Redesigning a minibinder against a hydrogenase maturation protease

The target is a hydrogenase maturation protease from Anaerolineae.

Target sequence: MRGIAVSRVLVIGYGNPSRRDDGVGHYVVKALRRRSGEVVDVLSFHQLVPELAERVADYDLVIFVDAHTNAYGEGLEIRPLRPDQGPSALSHHVRPEMVLAMAKALYGGEPRAFVFSIRGYDFGFGTELSEGTRKHADMAIERILEMVRNRGHGQGDRLSM

Starting binder sequence: MTKEEKLEYGLEIYNFAIDMAEEYYENGLIPYESDDGKEMTKEEYIEFLTRILQKAIKRIEKE

Modelled complex:
Amino acid sequence: MRGIAVSRVLVIGYGNPSRRDDGVGHYVVKALRRRSGEVVDVLSFHQLVPELAERVADYDLVIFVDAHTNAYGEGLEIRPLRPDQGPSALSHHVRPEMVLAMAKALYGGEPRAFVFSIRGYDFGFGTELSEGTRKHADMAIERILEMVRNRGHGQGDRLSM
Amino acid sequence: MTKEEKLEYGLEIYNFAIDMAEEYYENGLIPYESDDGKEMTKEEYIEFLTRILQKAIKRIEKE
């Protein structure tokens, strides 16, 4: 039953949970851990690490969750990702696109991938999300659960651009 | 990418991951915060990085 039709889903939240809205990825992961049971695997990081590529390569769908600060942007922005090596491995930042590129090159994995960027409003010291960010994070959680539920039904994906 | 280019890339990533991990442990931090709550020692983490490099090499050599 599960082995043929079931997609493996990984959600990775990252950011600094001690800087209020920069912790929104951790908030989403924590909620999914409680609500999704065994259907969604979750990971949390302060920053992405290159060794994630090995884990990611075993999944069908990977969703990265972080904060954004674009005052003109949407409260929840959903963007499909493609592998992109970018700068050499000596670069100081590991991006989701680099993780996907490493997964493909080293481990042969080619998951569908998205980033869910949630607008942050307050980045002071603290662990609580602002009300605006929490509202958009709750929307992101519901969207992720909907995506997981709908993969078994063959429905079109509005997130494809 | 050619097989040789992938192997060289894998080694570069491994060296980068080693450097990041050593910096994390030197500062009392943990690089990989898995959901299952396991904390690896630095030595265990280096062994983990080596093992996943070996997995990549084996796969690439079979291409």

Every structure and binding outcome here is a computed prediction, and nothing has been measured.

1. The starting binder is the first template, and it receives Y9F, E33P, D35S and R59I. Y9, in helix 1, rests on target Q85, M102 and A105, and R59, in helix 2, on target Y107. In the connecting loop, E33 grazes target S44 and H46, while D35 forms a salt bridge with target R33. Scoring these changes suggests much poorer binding. No reliable pose emerges. Serine cannot keep the salt bridge, but any of the changes could be responsible.

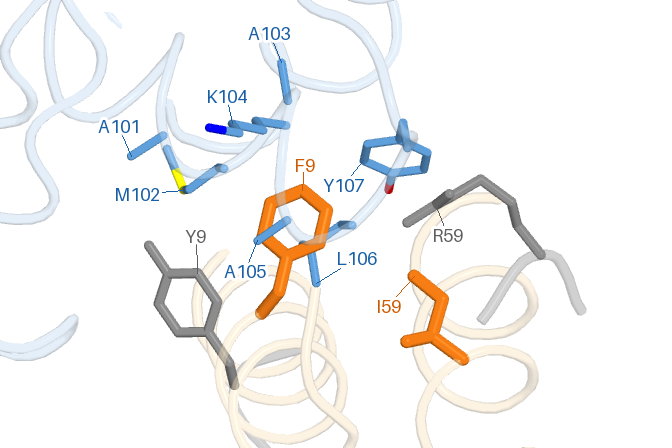
Y9F and R59I, overlaid on the template's pose near target M102, A105 and Y107, with old side chains gray, new ones orange and target residues blue. These views use one predicted model apiece and draw its polar contacts as dashes; the description keeps to bonds found in a majority of the models.

2. This mutant combines M1F, P31M, E33H and F48K. M1, P31 and E33 only brush the target, while F48 in helix 2 lies against target E51. The complex is likely far looser than with the template. Its arrangement is uncertain. Lysine might seem a natural partner for E51, but replacing an aromatic ring with a charge may disturb the binder's own packing.

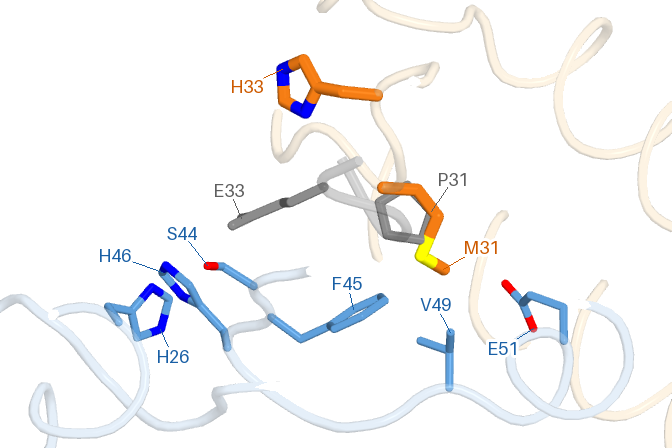
P31M and E33H, overlaid on the template's pose near target S44, F45 and H46.

3. Next come Y9F, L29I and R59Y. Y9 sits by target M102 and R59 by target Y107, while loop residue L29 has no lasting contact. Put simply, the changes are predicted to make the binder stick much less tightly. It cannot be placed with confidence. As in mutant 1, both Y9 and R59 are replaced, so their effects cannot be separated.

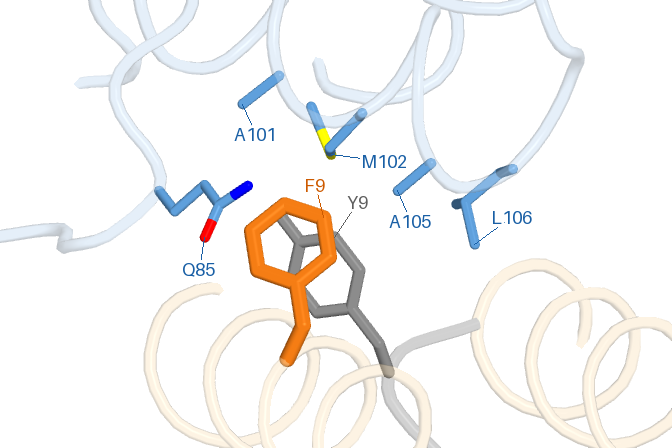
Y9F beside target Q85, M102 and A105.

4. The changes are K6R, M20D and L53G. M20, in helix 1, leans on target P50; K6 skims target A105 and L106, and L53 skims target Y107. This mutant is expected to bind far worse. R6 gains a hydrogen bond to the target's A105 backbone, but D20 merely grazes target H92, G53 makes no steady contact, and binder F16 leaves target P50 and V94. A charge probably suits this nonpolar patch poorly, and glycine may destabilize helix 2.

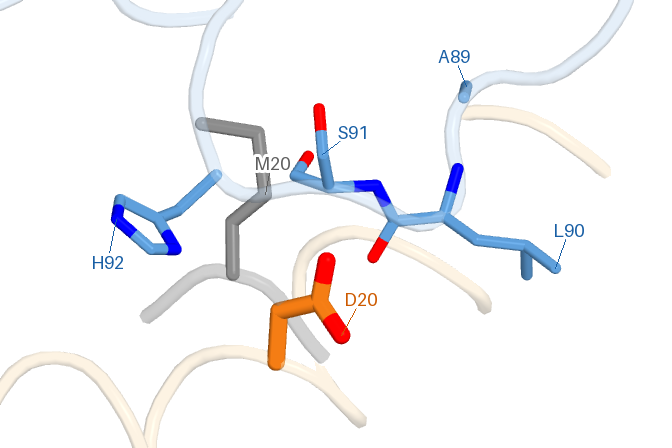
M20D near target L90, S91 and H92, with the old binder overlaid on the new pose.

5. Y9R, E12F, A17V and Y24R all fall in helix 1. Y9 covers target M102, E12 has no steady partner, A17 lightly meets target P50 and E51, and Y24 hydrogen-bonds to target Q47. The mutant will presumably bind much more weakly than the template. There is no dependable pose. Arginine may be too polar for the surface around M102, and valine may crowd the space at position 17.

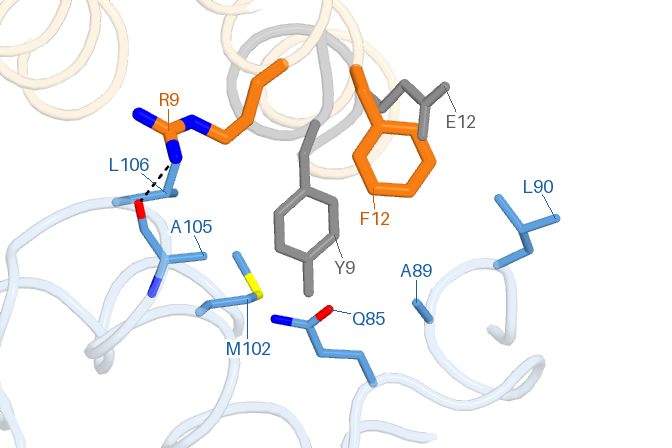
Y9R and E12F near target Q85, A89, L90 and M102.

6. This mutant carries F16Q, Y32E, D35K and K38N. F16 nestles among target P50, A89, L90 and V94. Y32 touches target F45 and hydrogen-bonds to target R55, D35 pairs with target R33, and K38 has no regular contact. The mutant is predicted to be a far worse binder than the template. No convincing complex forms. Plausibly, glutamine serves the greasy patch badly and K35 repels the arginine that D35 attracted.

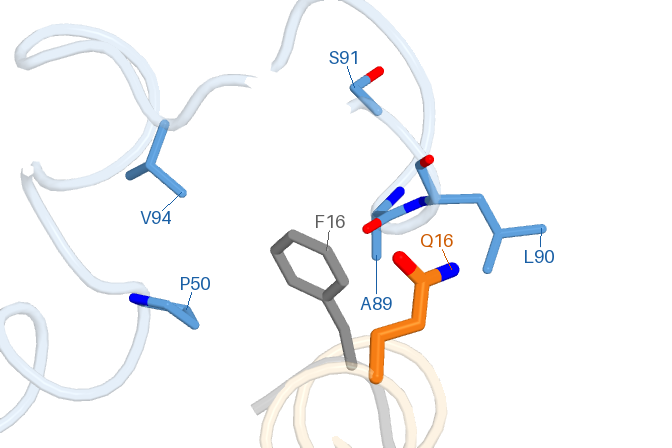
F16Q, overlaid on the template's pose among target P50, A89, L90 and V94.

7. The changes are I13M, F16L, D35W and L53F. I13 touches target M102, F16 occupies the patch by target P50, D35 bridges to target R33, and L53 hardly reaches target Y107. Scoring them suggests better binding, and this mutant becomes the template. W35 trades the salt bridge for a broad contact with target L43, F45, E51, L52 and R55. M13 extends to target A89 and M98 while keeping M102, L16 rests on target P50 and H92, and F53 still only grazes Y107. Binder E33 also gains a backbone hydrogen bond with target S44. Burying more nonpolar surface is a likely explanation, though no single change can take the credit.

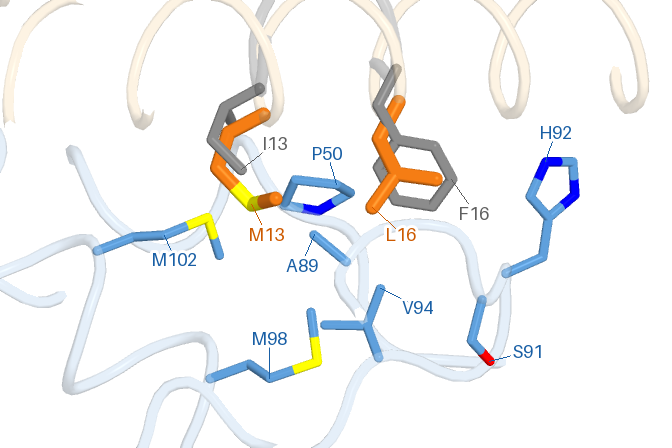
F16L and I13M near target P50, H92, M98 and M102.

8. The new template receives Y9M, M13G and A17L. Y9 and M13 share target M102, and A17 now sits against target P50. The complex is likely far looser than with the template. No trustworthy pose results. Glycine removes the side chain reaching M102 and favors helices poorly, while leucine may be too large for position 17.

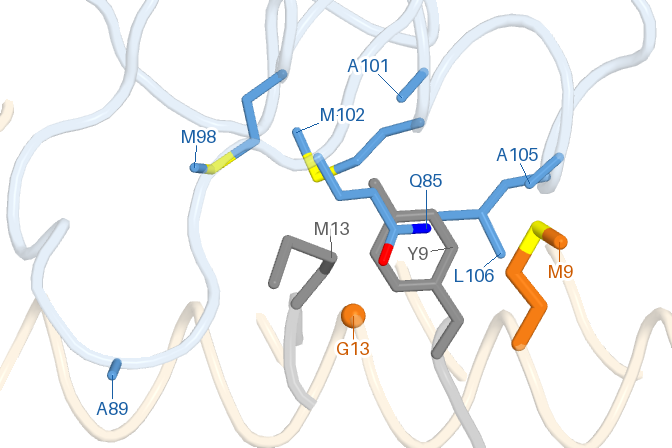
Y9M and M13G near target A89, M98, M102 and A105.

9. Here the changes are L16V, Y24W and A56K. L16 contacts target P50 and H92, Y24 hydrogen-bonds to target Q47, and A56 lies against target L106 and Y107. Put simply, the mutant is predicted to stick much less tightly. V16 keeps only P50, W24 lies on target Q47 and V49, and K56 adds a hydrogen bond to the L106 backbone. Elsewhere, the binder loses its backbone hydrogen bonds to target S44 and Y107 and its Y32 contact with target F45. The larger side chains may shift it off its seat.

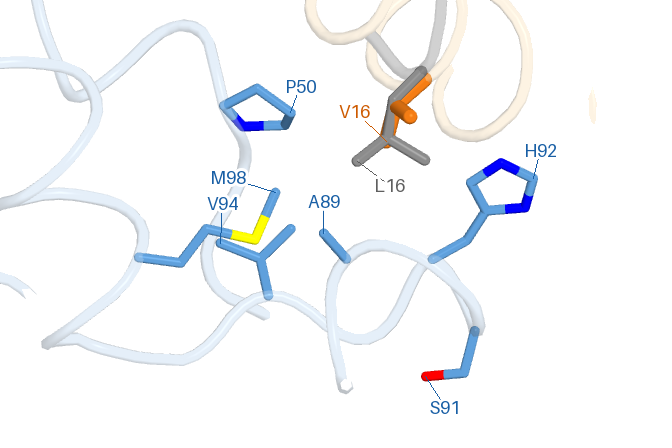
L16V near target P50, H92 and V94.

10. Y9W, L49F, K55R and R59Y each bring in a bulkier group. Y9 lies by target M102, L49 touches target E51, K55 forms a salt bridge with target E54, and R59 hydrogen-bonds to the target's Y107 backbone. This mutant is expected to bind far worse. Its position is unresolved, so crowding and the loss of R59's hydrogen bond are only possible causes.

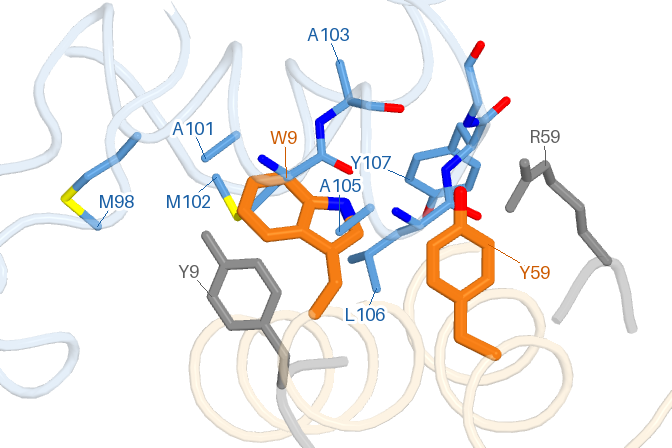
Y9W and R59Y, overlaid on the template's pose near target M102, L106 and Y107.

11. This mutant has D19E, Y32L and D36E. D19 brushes target H92, Y32 rests on target F45, and D36 forms a salt bridge with target R55. It will presumably bind on par with the template, which stays. E19 gains a hydrogen bond to H92, while L32 and E36 lose steady contact. Either the gain offsets the losses or these contacts contribute little.

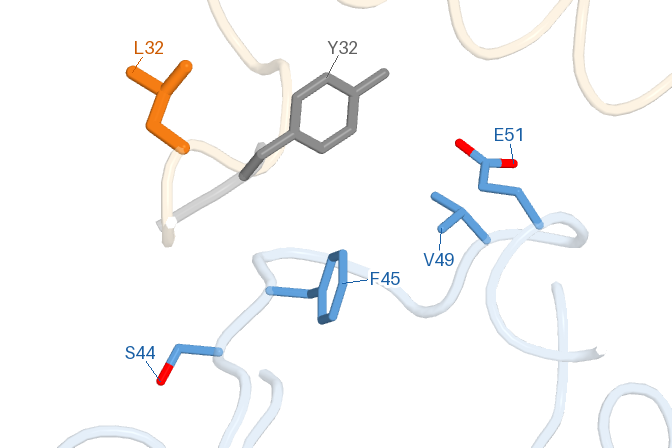
Y32L near target S44, F45 and V49.

12. The changes are D19I, Y24F, E33I and D36E. D19 is close to target H92, Y24 hydrogen-bonds to target Q47, E33 to the target's S44 backbone, and D36 pairs with target R55. The mutant is predicted to be about as good a binder as the template, which is kept. I19 settles on H92 and F24 on target Q47 and V49, while both hydrogen bonds and the salt bridge disappear. Nonpolar contact seems able to stand in for these polar links.

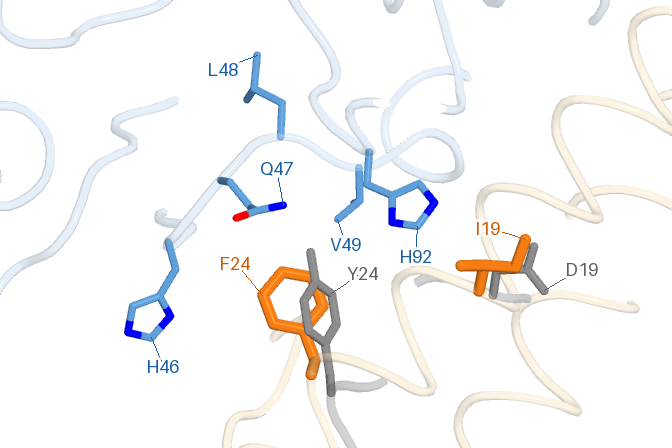
Y24F and D19I near target Q47, V49 and H92.

13. Next are G10M, E33S and R59I. G10 just reaches target L106, E33 meets target S44, and R59 lies along target Y107 and bonds to its backbone. Scoring these changes suggests much poorer binding. No pose is reliable. Methionine may not fit where glycine sat, and isoleucine's side chain cannot donate a hydrogen bond.

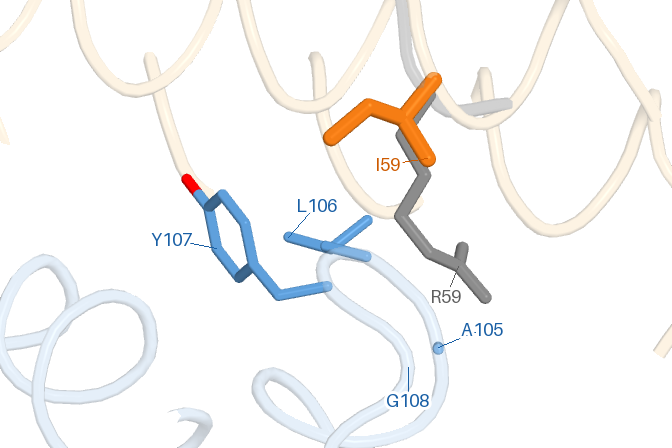
R59I, overlaid on the template's pose near target L106, Y107 and G108.

14. This mutant combines K6Y, Y9F and I60V. K6 skims target A105 and L106, Y9 covers target Q85, M102 and A105, and I60 presses on target L106. The complex is likely looser than with the template. Y6 gains contact with A105 and F9 keeps the tyrosine's partners, but V60 hardly reaches L106, and binder M13 loses target A89. Shortening residue 60 may be the cost. The retained pose suggests that Y9F alone does not explain mutants 1 and 3.

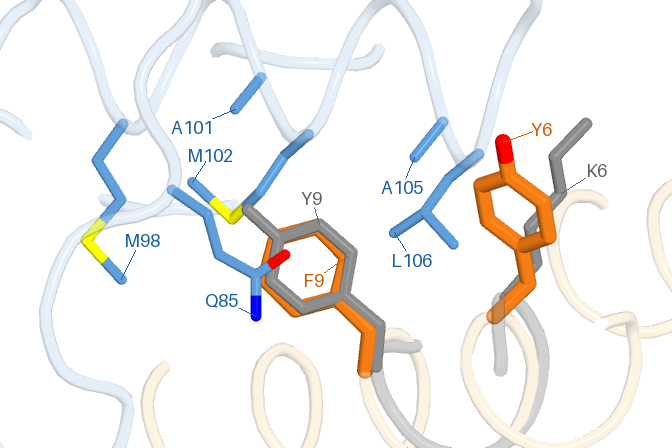
Y9F and K6Y near target Q85, M102, A105 and L106.

15. The changes are Y9L, G10A, L16F and Y24E. Y9 lies on target Q85, M102 and A105, G10 brushes target L106, L16 touches target P50 and H92, and Y24 bonds to target Q47. Put simply, the mutant is predicted to stick about as tightly as before, and the template stays. L9 and A10 both meet L106, F16 spreads over target P50, L90, S91 and V94, and E24 keeps a bond to Q47. Position 9 can apparently do without a ring, at least alongside these changes.

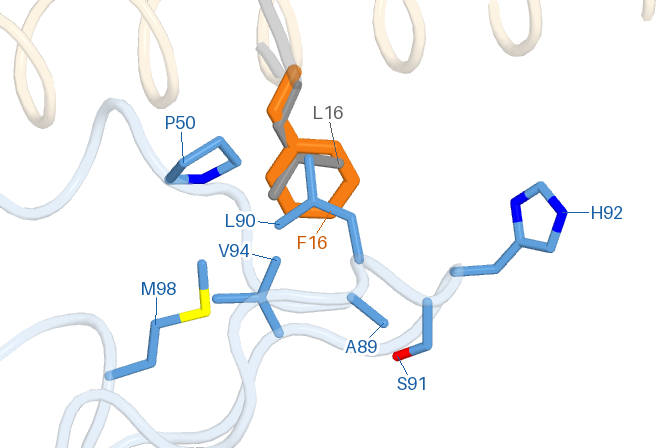
L16F among target P50, L90, S91 and V94.

16. This mutant carries Y24M, L49I and I52V. Y24 hydrogen-bonds to target Q47, L49 touches target E51, and I52 touches target E54 and makes a backbone hydrogen bond to target Y107. It is expected to bind better, and it becomes the template. M24 lies on Q47 and target V49, I49 keeps E51, and V52 adds E51 to its existing partners. Binder P31 and F53 gain contact with target F45 and P50, respectively, although the E33 backbone bond to target S44 is lost. The slimmer side chains may let the helices settle more snugly, but their contributions cannot be separated.

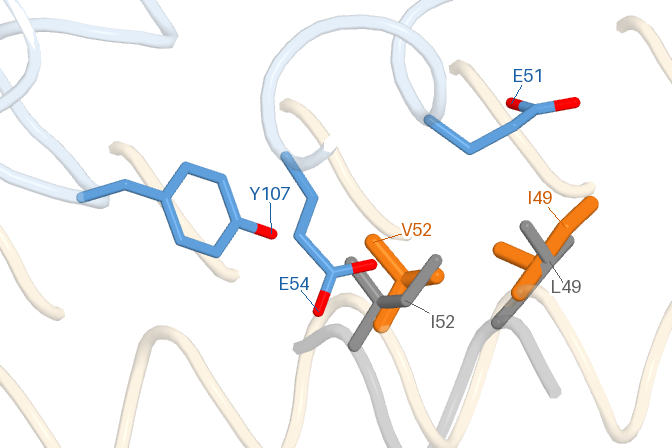
I52V and L49I near target E51, E54 and Y107.

17. That template receives Y9D, A17L and P31I. Y9 now hydrogen-bonds to target Q85 and covers target M102, A105 and L106. A17 touches target P50, and P31 touches target F45. The mutant will presumably bind much more weakly. It has no credible pose. Aspartate would put a charge on a nonpolar surface, and leucine may again crowd position 17.

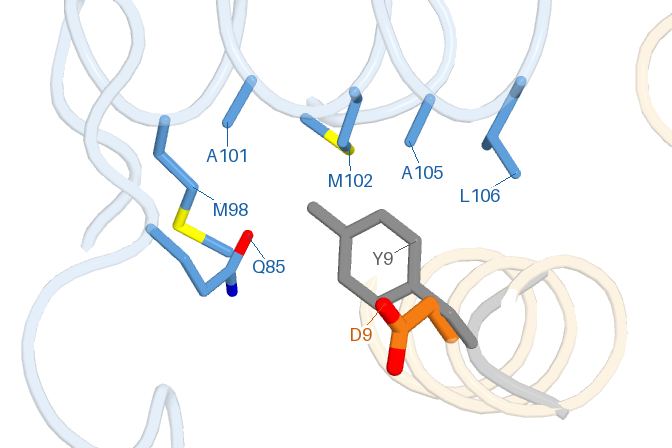
Y9D, overlaid on the template's pose near target Q85, M102 and L106.

18. The changes are Y9Q, M20P and F53L. Y9 spans target Q85, M102, A105 and L106; M20 contacts target V49, P50, H92 and V94; and F53 meets target P50, E51 and L106. The mutant is predicted to be a far worse binder than the template. Its placement is uncertain. Proline probably disrupts helix 1, and the other changes reduce nonpolar cover.

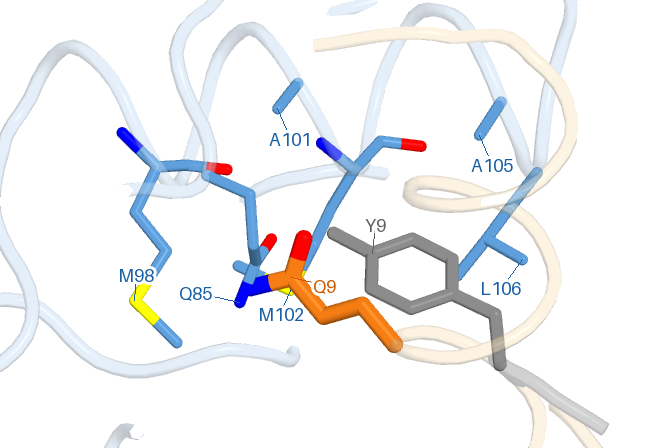
Y9Q, overlaid on the template's pose near target Q85, M102 and L106.

The best design is mutant 16, which carries I13M, F16L, Y24M, D35W, L49I, I52V and L53F. It has a confidently modelled interface and is predicted to bind better than the starting binder.

Final binder sequence: MTKEEKLEYGLEMYNLAIDMAEEMYENGLIPYESWDGKEMTKEEYIEFITRVFQKAIKRIEKE

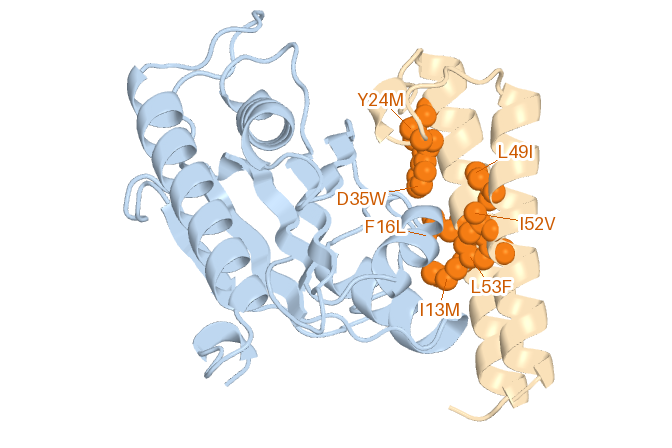
The final complex, with the target pale blue, the binder pale orange and side chains that differ from the start as orange spheres.

The predictions favor a binder that covers the target's nonpolar surfaces around P50 and M102 to Y107, though every mutant combines changes, so preferences at single positions remain inferences. In helix 1, they favor tyrosine at 9 (leucine is tolerated in one combination), methionine at 13, leucine or phenylalanine at 16, a small residue at 17 and methionine at 20. Position 24 accepts varied side chains, with methionine in the best design. In the loop, tryptophan at 35 is favored against target F45, E51 and L52.

In helix 2, the favored binder has I49, V52 and F53 against target E51, and A56 and I60 against target L106. It keeps Y45 hydrogen-bonded to target E51, K55 paired with target E54 and R59 bonded to the target's Y107 backbone.

The predictions argue against charged or strongly polar replacements at 9, 16 and 20, extra bulk at 17 or 56, replacing R59, and introducing glycine or proline into the helices. An added hydrogen bond does not appear to make up for disturbed packing.